The target is the DNA binding domain protein of 6-O-methylguanine DNA methyltransferase from Neisseriaceae.

Target sequence: MHPKNHHLAYEILSAVSEIPFGKVATYGQIARLIGRDKNARLVGSVLRHAADYGNYPCHRVVNAAGRLVPGWAAQADLLRDEGVELKDETHICLKRYQWDC

Starting nanobody, numbered sequentially: EVQLVESGGGLVQPGGSLRLSCAASGFVIGLNVLIGWVRRAPGKGEELVARIPAGGWRTSYADSVKGRFTISADISKNTAYLQMNSLRVEDTAVYYCAKARDAFSESDDSFAYWGQGTLVTVSS

This is the structural model for those sequences.
Amino acid sequence: MHPKNHHLAYEILSAVSEIPFGKVATYGQIARLIGRDKNARLVGSVLRHAADYGNYPCHRVVNAAGRLVPGWAAQADLLRDEGVELKDETHICLKRYQWDC
Amino acid sequence: EVQLVESGGGLVQPGGSLRLSCAASGFVIGLNVLIGWVRRAPGKGEELVARIPAGGWRTSYADSVKGRFTISADISKNTAYLQMNSLRVEDTAVYYCAKARDAFSESDDSFAYWGQGTLVTVSS
């Protein structure tokens, strides 16, 4: 079991679920949307265990440089399947794909 | 609590087929999980037979089973499967379903949760 605050995890995952198909958000952007803009690390921790809560489009979350999660090769494939072009094997272009919210 | 329960093992003749099932609870099989099948033959170490990352992309198989075994998942039943065709005596083993700790680690060493195993015996 993951002892993180379940209410906060649910808020994070709800925000992630709102990222449109073919768009991405940064960890900091998700943290800001839920009123926790100083706690971007909590977003990453929650996404890492999202399967405990359900089936969420965590592949749409990238870091502030547009970098994909290291060690999660399927993320690139999932993004490409949505029409997101990668700049290289590990980054996407935030200016082009970042969710405008 | 994460639980994995295997079923579908049994005795089968060489050339035959079996389908193993792995019923999952305490988590949801889907975009956020990596599942694998690992087997252990008597007196031998563990062999990763097949793995399926999120979304089915980058499924992979041990060379010893390529073309004969297929891993899949049914999200609606929260169950993973291993279809085993053209079985050989050397496929005899206990087969375990395993889950990685999180979706962000796809290395073969990342499995943190294991089922009890199901015995497959291939014998004439």

All structures and binding effects here are computed, not measured, and may be mistaken.

What are the binder mutations P to Y at position 53 and E to D at position 106 likely to do to binding?

Result: Likely enhance it. P53 has no stable contact, whereas Y53 hydrogen-bonds to target W72 and rests against W72 and A74. The shorter D106 keeps its bonds to the backbone of target G71 and A73 and adds one to A74. Either mutation could be responsible. This variant becomes the parent sequence, the basis for each round until bettered.

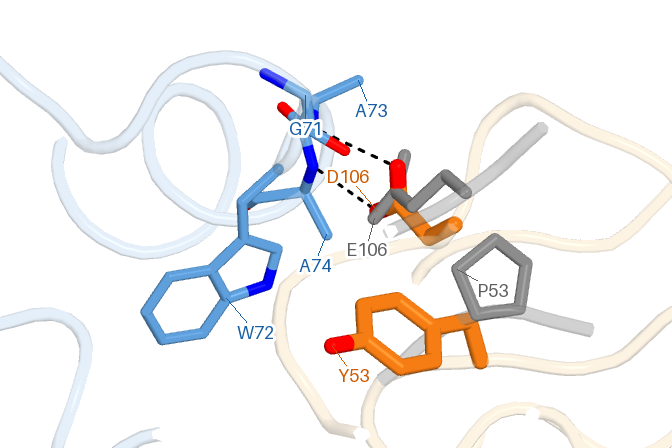
P to Y at position 53 and E to D at position 106, with old side chains gray, new ones orange and target G71 through A74 blue. Dashes in these pictures mark polar contacts in a single prediction; the discussion ignores those that don't recur across predictions.

Is binding better after N to R at position 32 and D to S at position 102, or not?

Result: Not. It's predicted to be far worse, with no reliable pose. In the parent, N32 bonds to the backbone of target Y56, and D102 forms a salt bridge with target R48. Arginine may crowd the first site, and serine lacks the charge for the second.

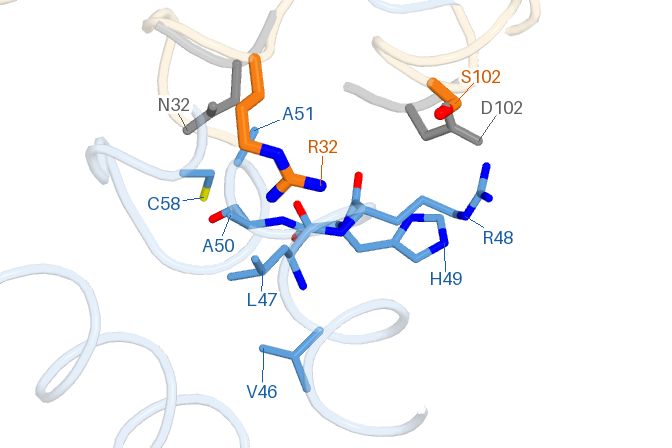
N to R at position 32 and D to S at position 102, on the parent's pose near target R48 and C58.

Is binding impaired by F to Y at position 27 and D to L at position 102?

Result: Yes, severely, in the prediction, and no convincing complex emerges. Binder F27 lies against target A51, and tyrosine adds only a hydroxyl. Leucine's inability to pair with target R48 seems the likelier cause.

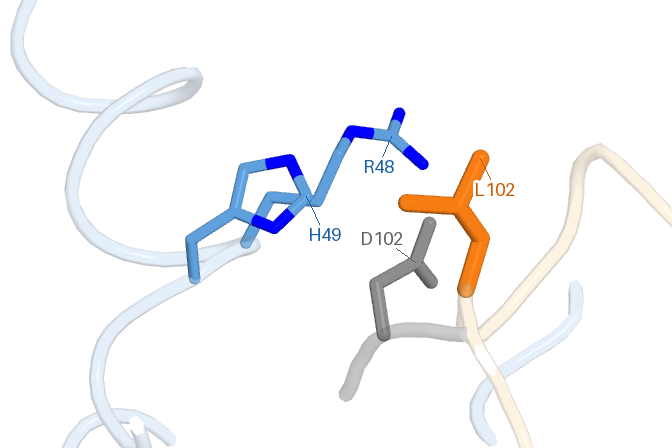
D to L at position 102, on the parent's pose beside target R48 and H49.

How is the thermodynamic favourability of binding affected by L to I at position 31 and R to E at position 101?

Result: It is computed to drop sharply, leaving the pose uncertain. The parent's L31 bonds to target N55 through its backbone, while R101 only grazes target H49. These contacts don't explain so large a loss.

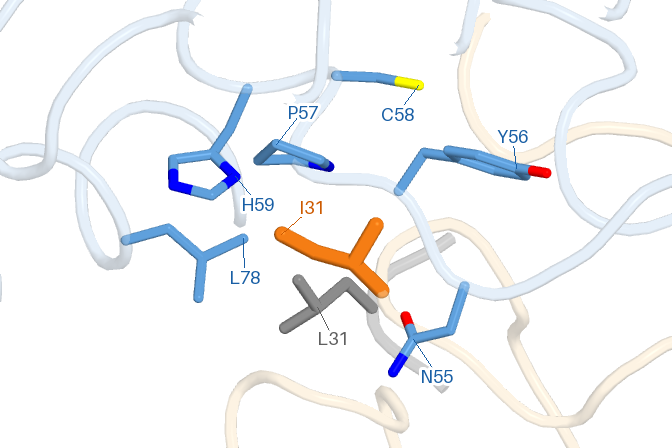
L to I at position 31, on the parent's pose near target N55 and Y56.

Do N to D at position 32 and D to K at position 102 make this binder stickier?

Result: No, it is modelled as far less sticky and cannot be placed reliably. Lysine would face the positive target R48, and aspartate would put a charge against target C58, both plausibly costly.

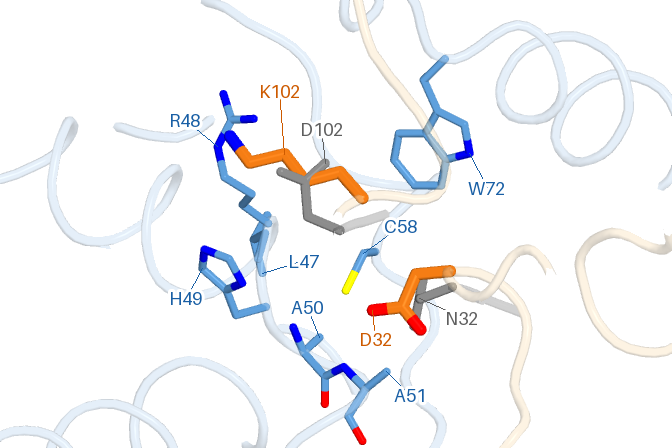
N to D at position 32 and D to K at position 102, on the parent's pose near target R48 and C58.

With N to F at position 32 and D to Y at position 102, does the binder become less sticky?

Result: Yes, far less by prediction, with no dependable pose. The rings replace small polar partners of target Y56 and R48, probably trading a hydrogen bond and a salt bridge for awkward bulk.

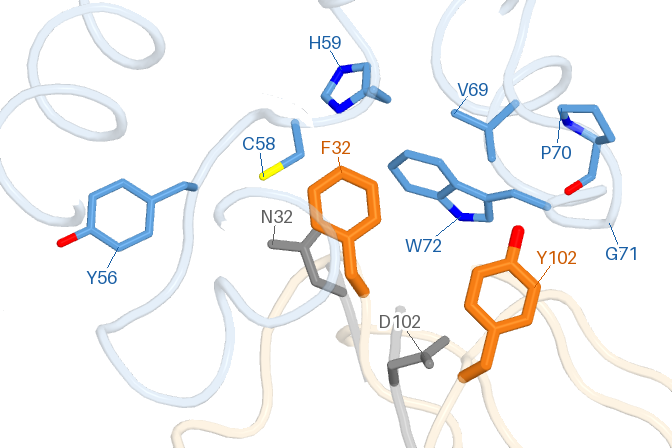
N to F at position 32 and D to Y at position 102, on the parent's pose near target Y56, C58 and W72.

What are V to T at position 28 and A to W at position 54 likely to do to binding?

Result: Likely diminish it greatly; the complex is unresolved. In the parent, V28 bonds backbone to backbone with target A51 and touches target G54. Binder A54 sits against target L78, where tryptophan may not fit.

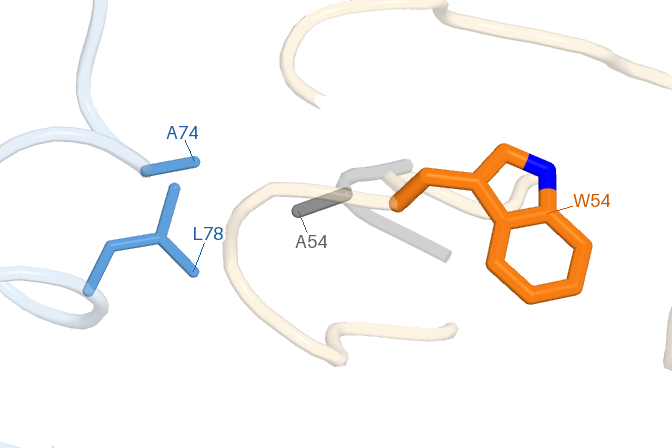
A to W at position 54, on the parent's pose beside target A74 and L78.

Is binding better after W to Y at position 57 and D to F at position 102?

Result: No, it's predicted to be much worse. Y57 still touches target L78 and D81 but lacks tryptophan's hydrogen bond to D77. F102 lies against target R48 and H49, suggesting that packing cannot replace the salt bridge.

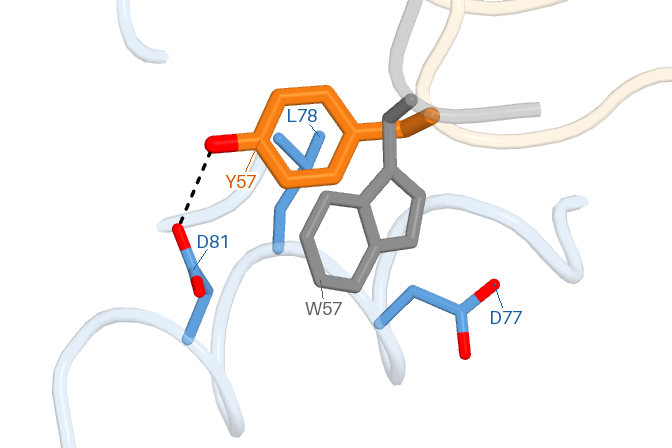
W to Y at position 57, with target D77, L78 and D81.

Is binding impaired by G to H at position 30 and L to Q at position 31?

Result: Yes, heavy impairment is predicted, with no trustworthy pose. Both parent residues lie by target N55, G30 only brushing it. Losing glycine's flexibility might distort the loop that holds the backbone bond from position 31.

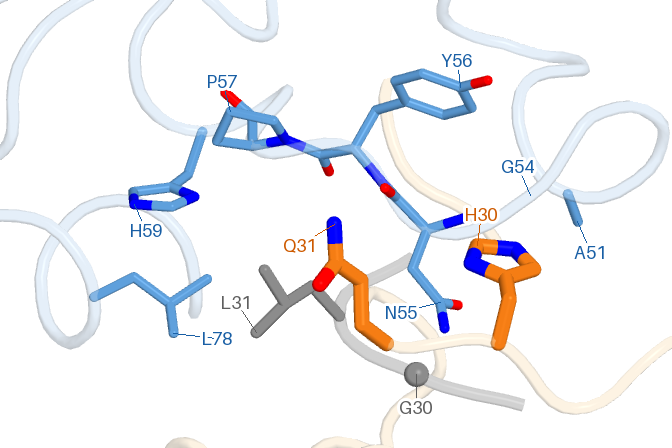
G to H at position 30 and L to Q at position 31, near target N55 and Y56.

How do L to I at position 31 and V to A at position 33 affect the favourability of binding?

Result: It is computed to go down. I31 keeps the bond to target N55 and adds contact with Y56, while position 33 still just skims target A51. The cost may be indirect, as binder A54 leaves target L78 and D106 loses its bond to target A73.

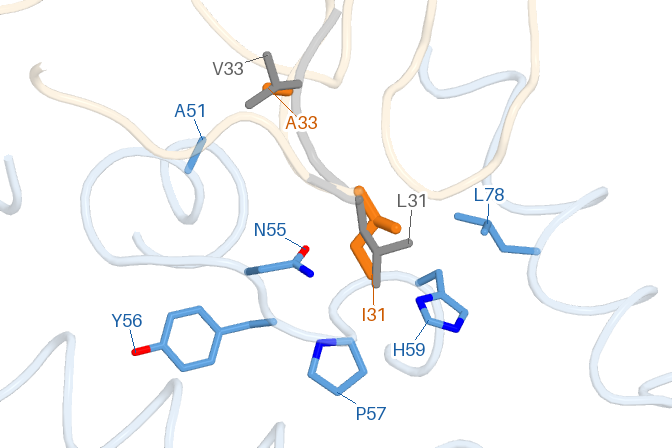
L to I at position 31 and V to A at position 33, near target A51, N55 and Y56.

Do W to R at position 57 and D to L at position 106 make the binder stickier?

Result: Yes, it is predicted to be stickier, and this variant becomes the parent sequence. R57 trades tryptophan's packing and hydrogen bond for a salt bridge with target D81. L106 gives up aspartate's hydrogen bonds and simply rests on target A73, while binder L31 gains contact with target N55 and L78. A more positive binder may suit the acidic target D77 and D81, though neither mutation is tested alone.

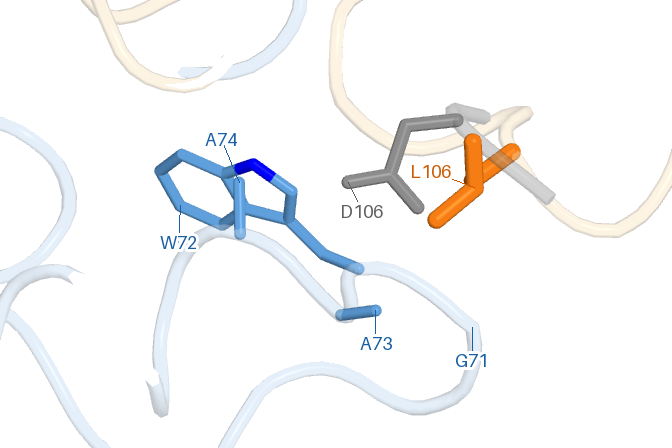
D to L at position 106, with target G71 through A74.

With R to H at position 58 and D to Y at position 102, does the binder become less sticky?

Result: Yes, far less, as modelled. H58 hydrogen-bonds to target D77 but forfeits arginine's salt bridges to D77 and D81. Y102 keeps touching target R48 and H49 without a charge pair. Lost electrostatic attraction is the likely cause.

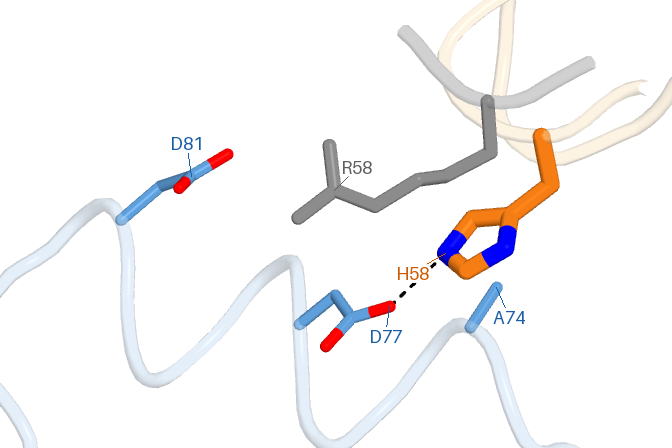
R to H at position 58, with target A74, D77 and D81.

What are A to Y at position 103 and F to D at position 104 likely to do to binding?

Result: Likely diminish it greatly. F104 nestles among target L47, R48, V69 and W72, a largely nonpolar patch that aspartate fails to engage. Y103 covers part of it, apparently too little to compensate, and binder D102 also loses its salt bridge.

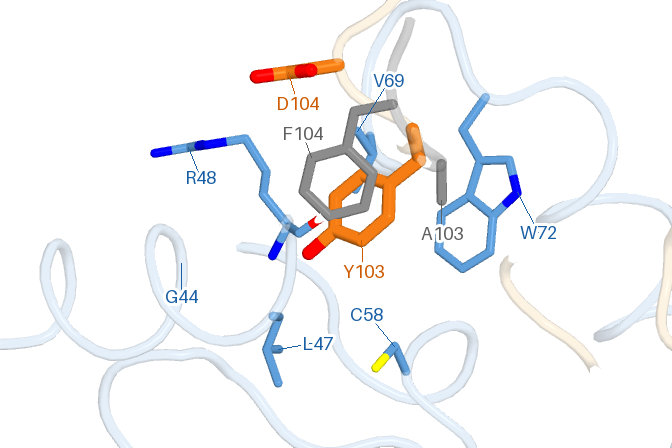
A to Y at position 103 and F to D at position 104, with target L47, R48, V69 and W72.

Is binding better after F to I at position 27 and L to Y at position 106, or not?

Result: Not. The prediction is far worse. Position 27 stays marginal near target A51 and D52. Y106, perhaps too bulky, loses leucine's contact with target A73, and binder A54 parts from target L78. New hydrogen bonds from binder Y53 and R58 don't appear to compensate.

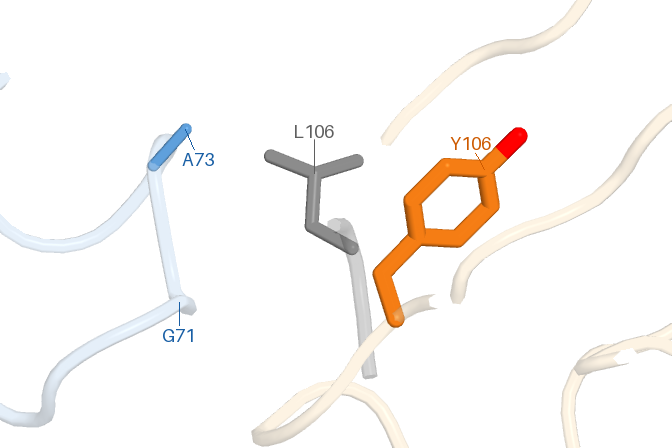
L to Y at position 106, with target G71 and A73.

Is binding impaired by G to A at position 30 and F to Y at position 104?

Result: Yes, it is expected to suffer badly, and no clear pose emerges. Tyrosine's hydroxyl may be unwelcome near target L47 and V69, or alanine may strain the binder loop beside target N55.

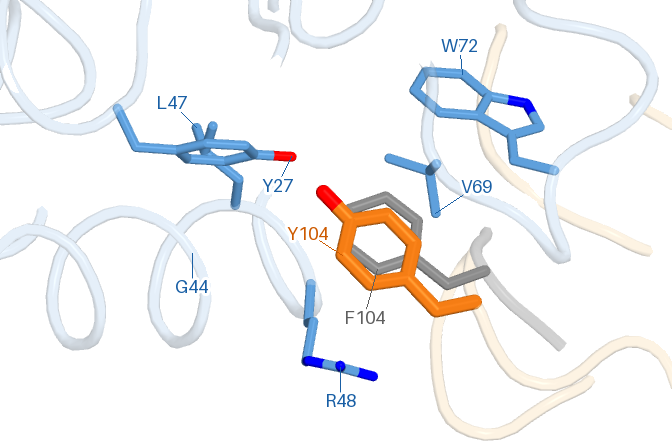
F to Y at position 104, on the parent's pose near target L47, V69 and W72.

How is the favourability of binding affected by Y to G at position 53 and R to E at position 58?

Result: It is predicted to fall. Glycine loses tyrosine's contact with target A74. E58 touches A74 instead, but makes no salt bridges with target D77 and D81, which probably repel it.

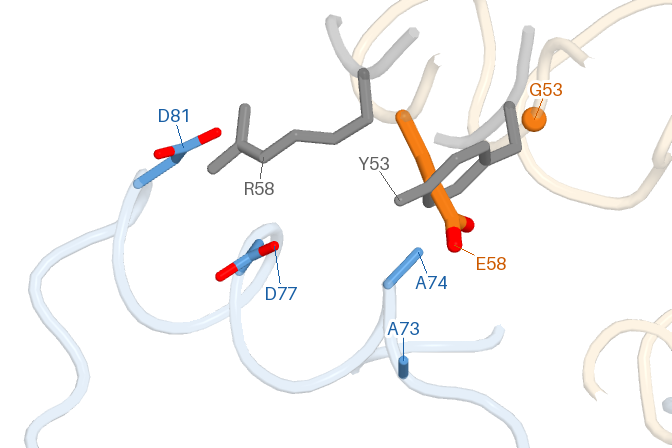
Y to G at position 53 and R to E at position 58, with target A74, D77 and D81.

Do N to F at position 32 and R to K at position 57 make the binder stickier?

Result: No, it is computed to be far less sticky, with no settled placement. Lysine keeps the charge that pairs with target D81, so suspicion falls on phenylalanine, whose side chain cannot hydrogen-bond to target Y56.

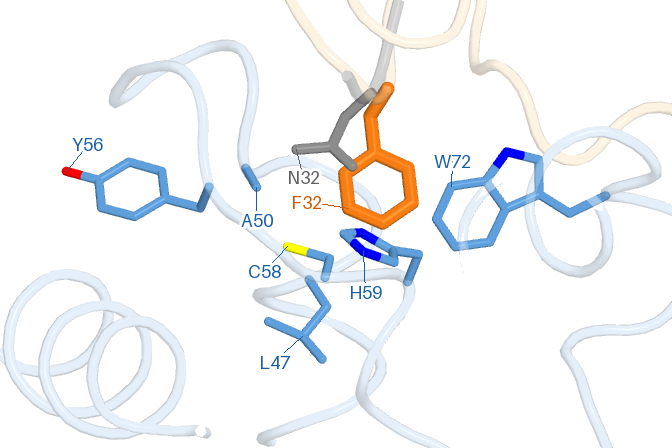
N to F at position 32, on the parent's pose near target Y56 and C58.

With D to Y at position 102 and F to Q at position 104, does the binder become less sticky?

Result: Yes, less sticky by prediction. Y102 loses the salt bridge to target R48. Q104 still reaches target R48, V69 and W72 but not L47, suggesting that it fills the patch less well.

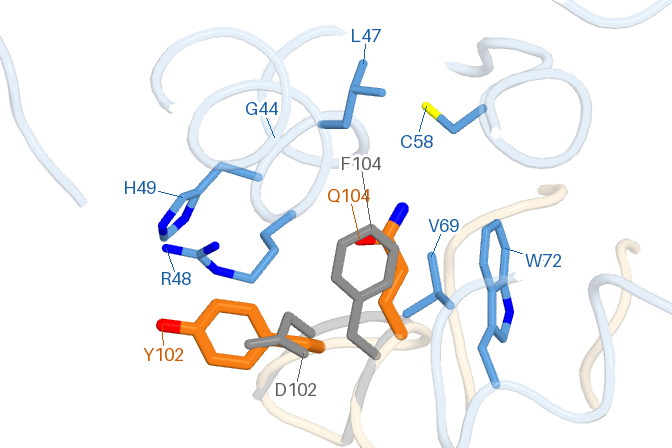
D to Y at position 102 and F to Q at position 104, with target L47, R48, V69 and W72.

The best design carries Y53, R57 and L106. It is predicted to bind far better than the start, with moderate confidence in its interface.

Final sequence: EVQLVESGGGLVQPGGSLRLSCAASGFVIGLNVLIGWVRRAPGKGEELVARIYAGGRRTSYADSVKGRFTISADISKNTAYLQMNSLRVEDTAVYYCAKARDAFSLSDDSFAYWGQGTLVTVSS

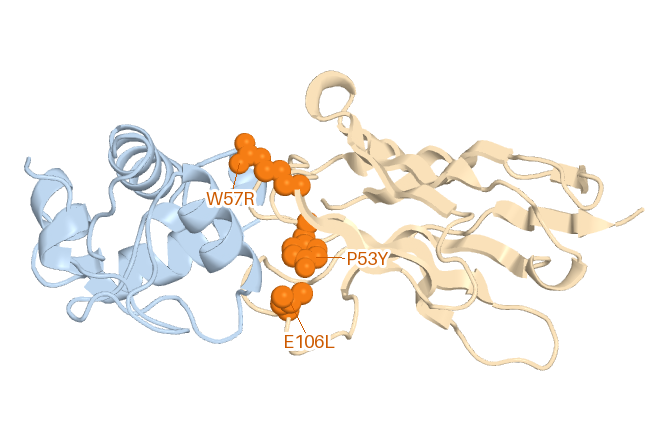
The final complex, with the target pale blue, the binder pale orange and side chains that differ from the start as orange spheres.

What does this target want from a binder?

The predictions favor matched charges alongside a nonpolar anchor: aspartate at 102 for target R48, arginines at 57 and 58 for the acidic patch at target D77 and D81, and phenylalanine at 104 against target L47, V69 and W72. They also favor keeping binder V28, L31 and N32, which hydrogen-bond to target A51, N55 and Y56, while binder Y53, A54 and L106 rest on target A74, L78 and A73, respectively.

They disfavor removing the charge at binder position 58 or 102, placing polar groups at 104, replacing G30 or N32, and adding large rings at 54 or 106. Because every round pairs two mutations, each single-position preference remains an inference.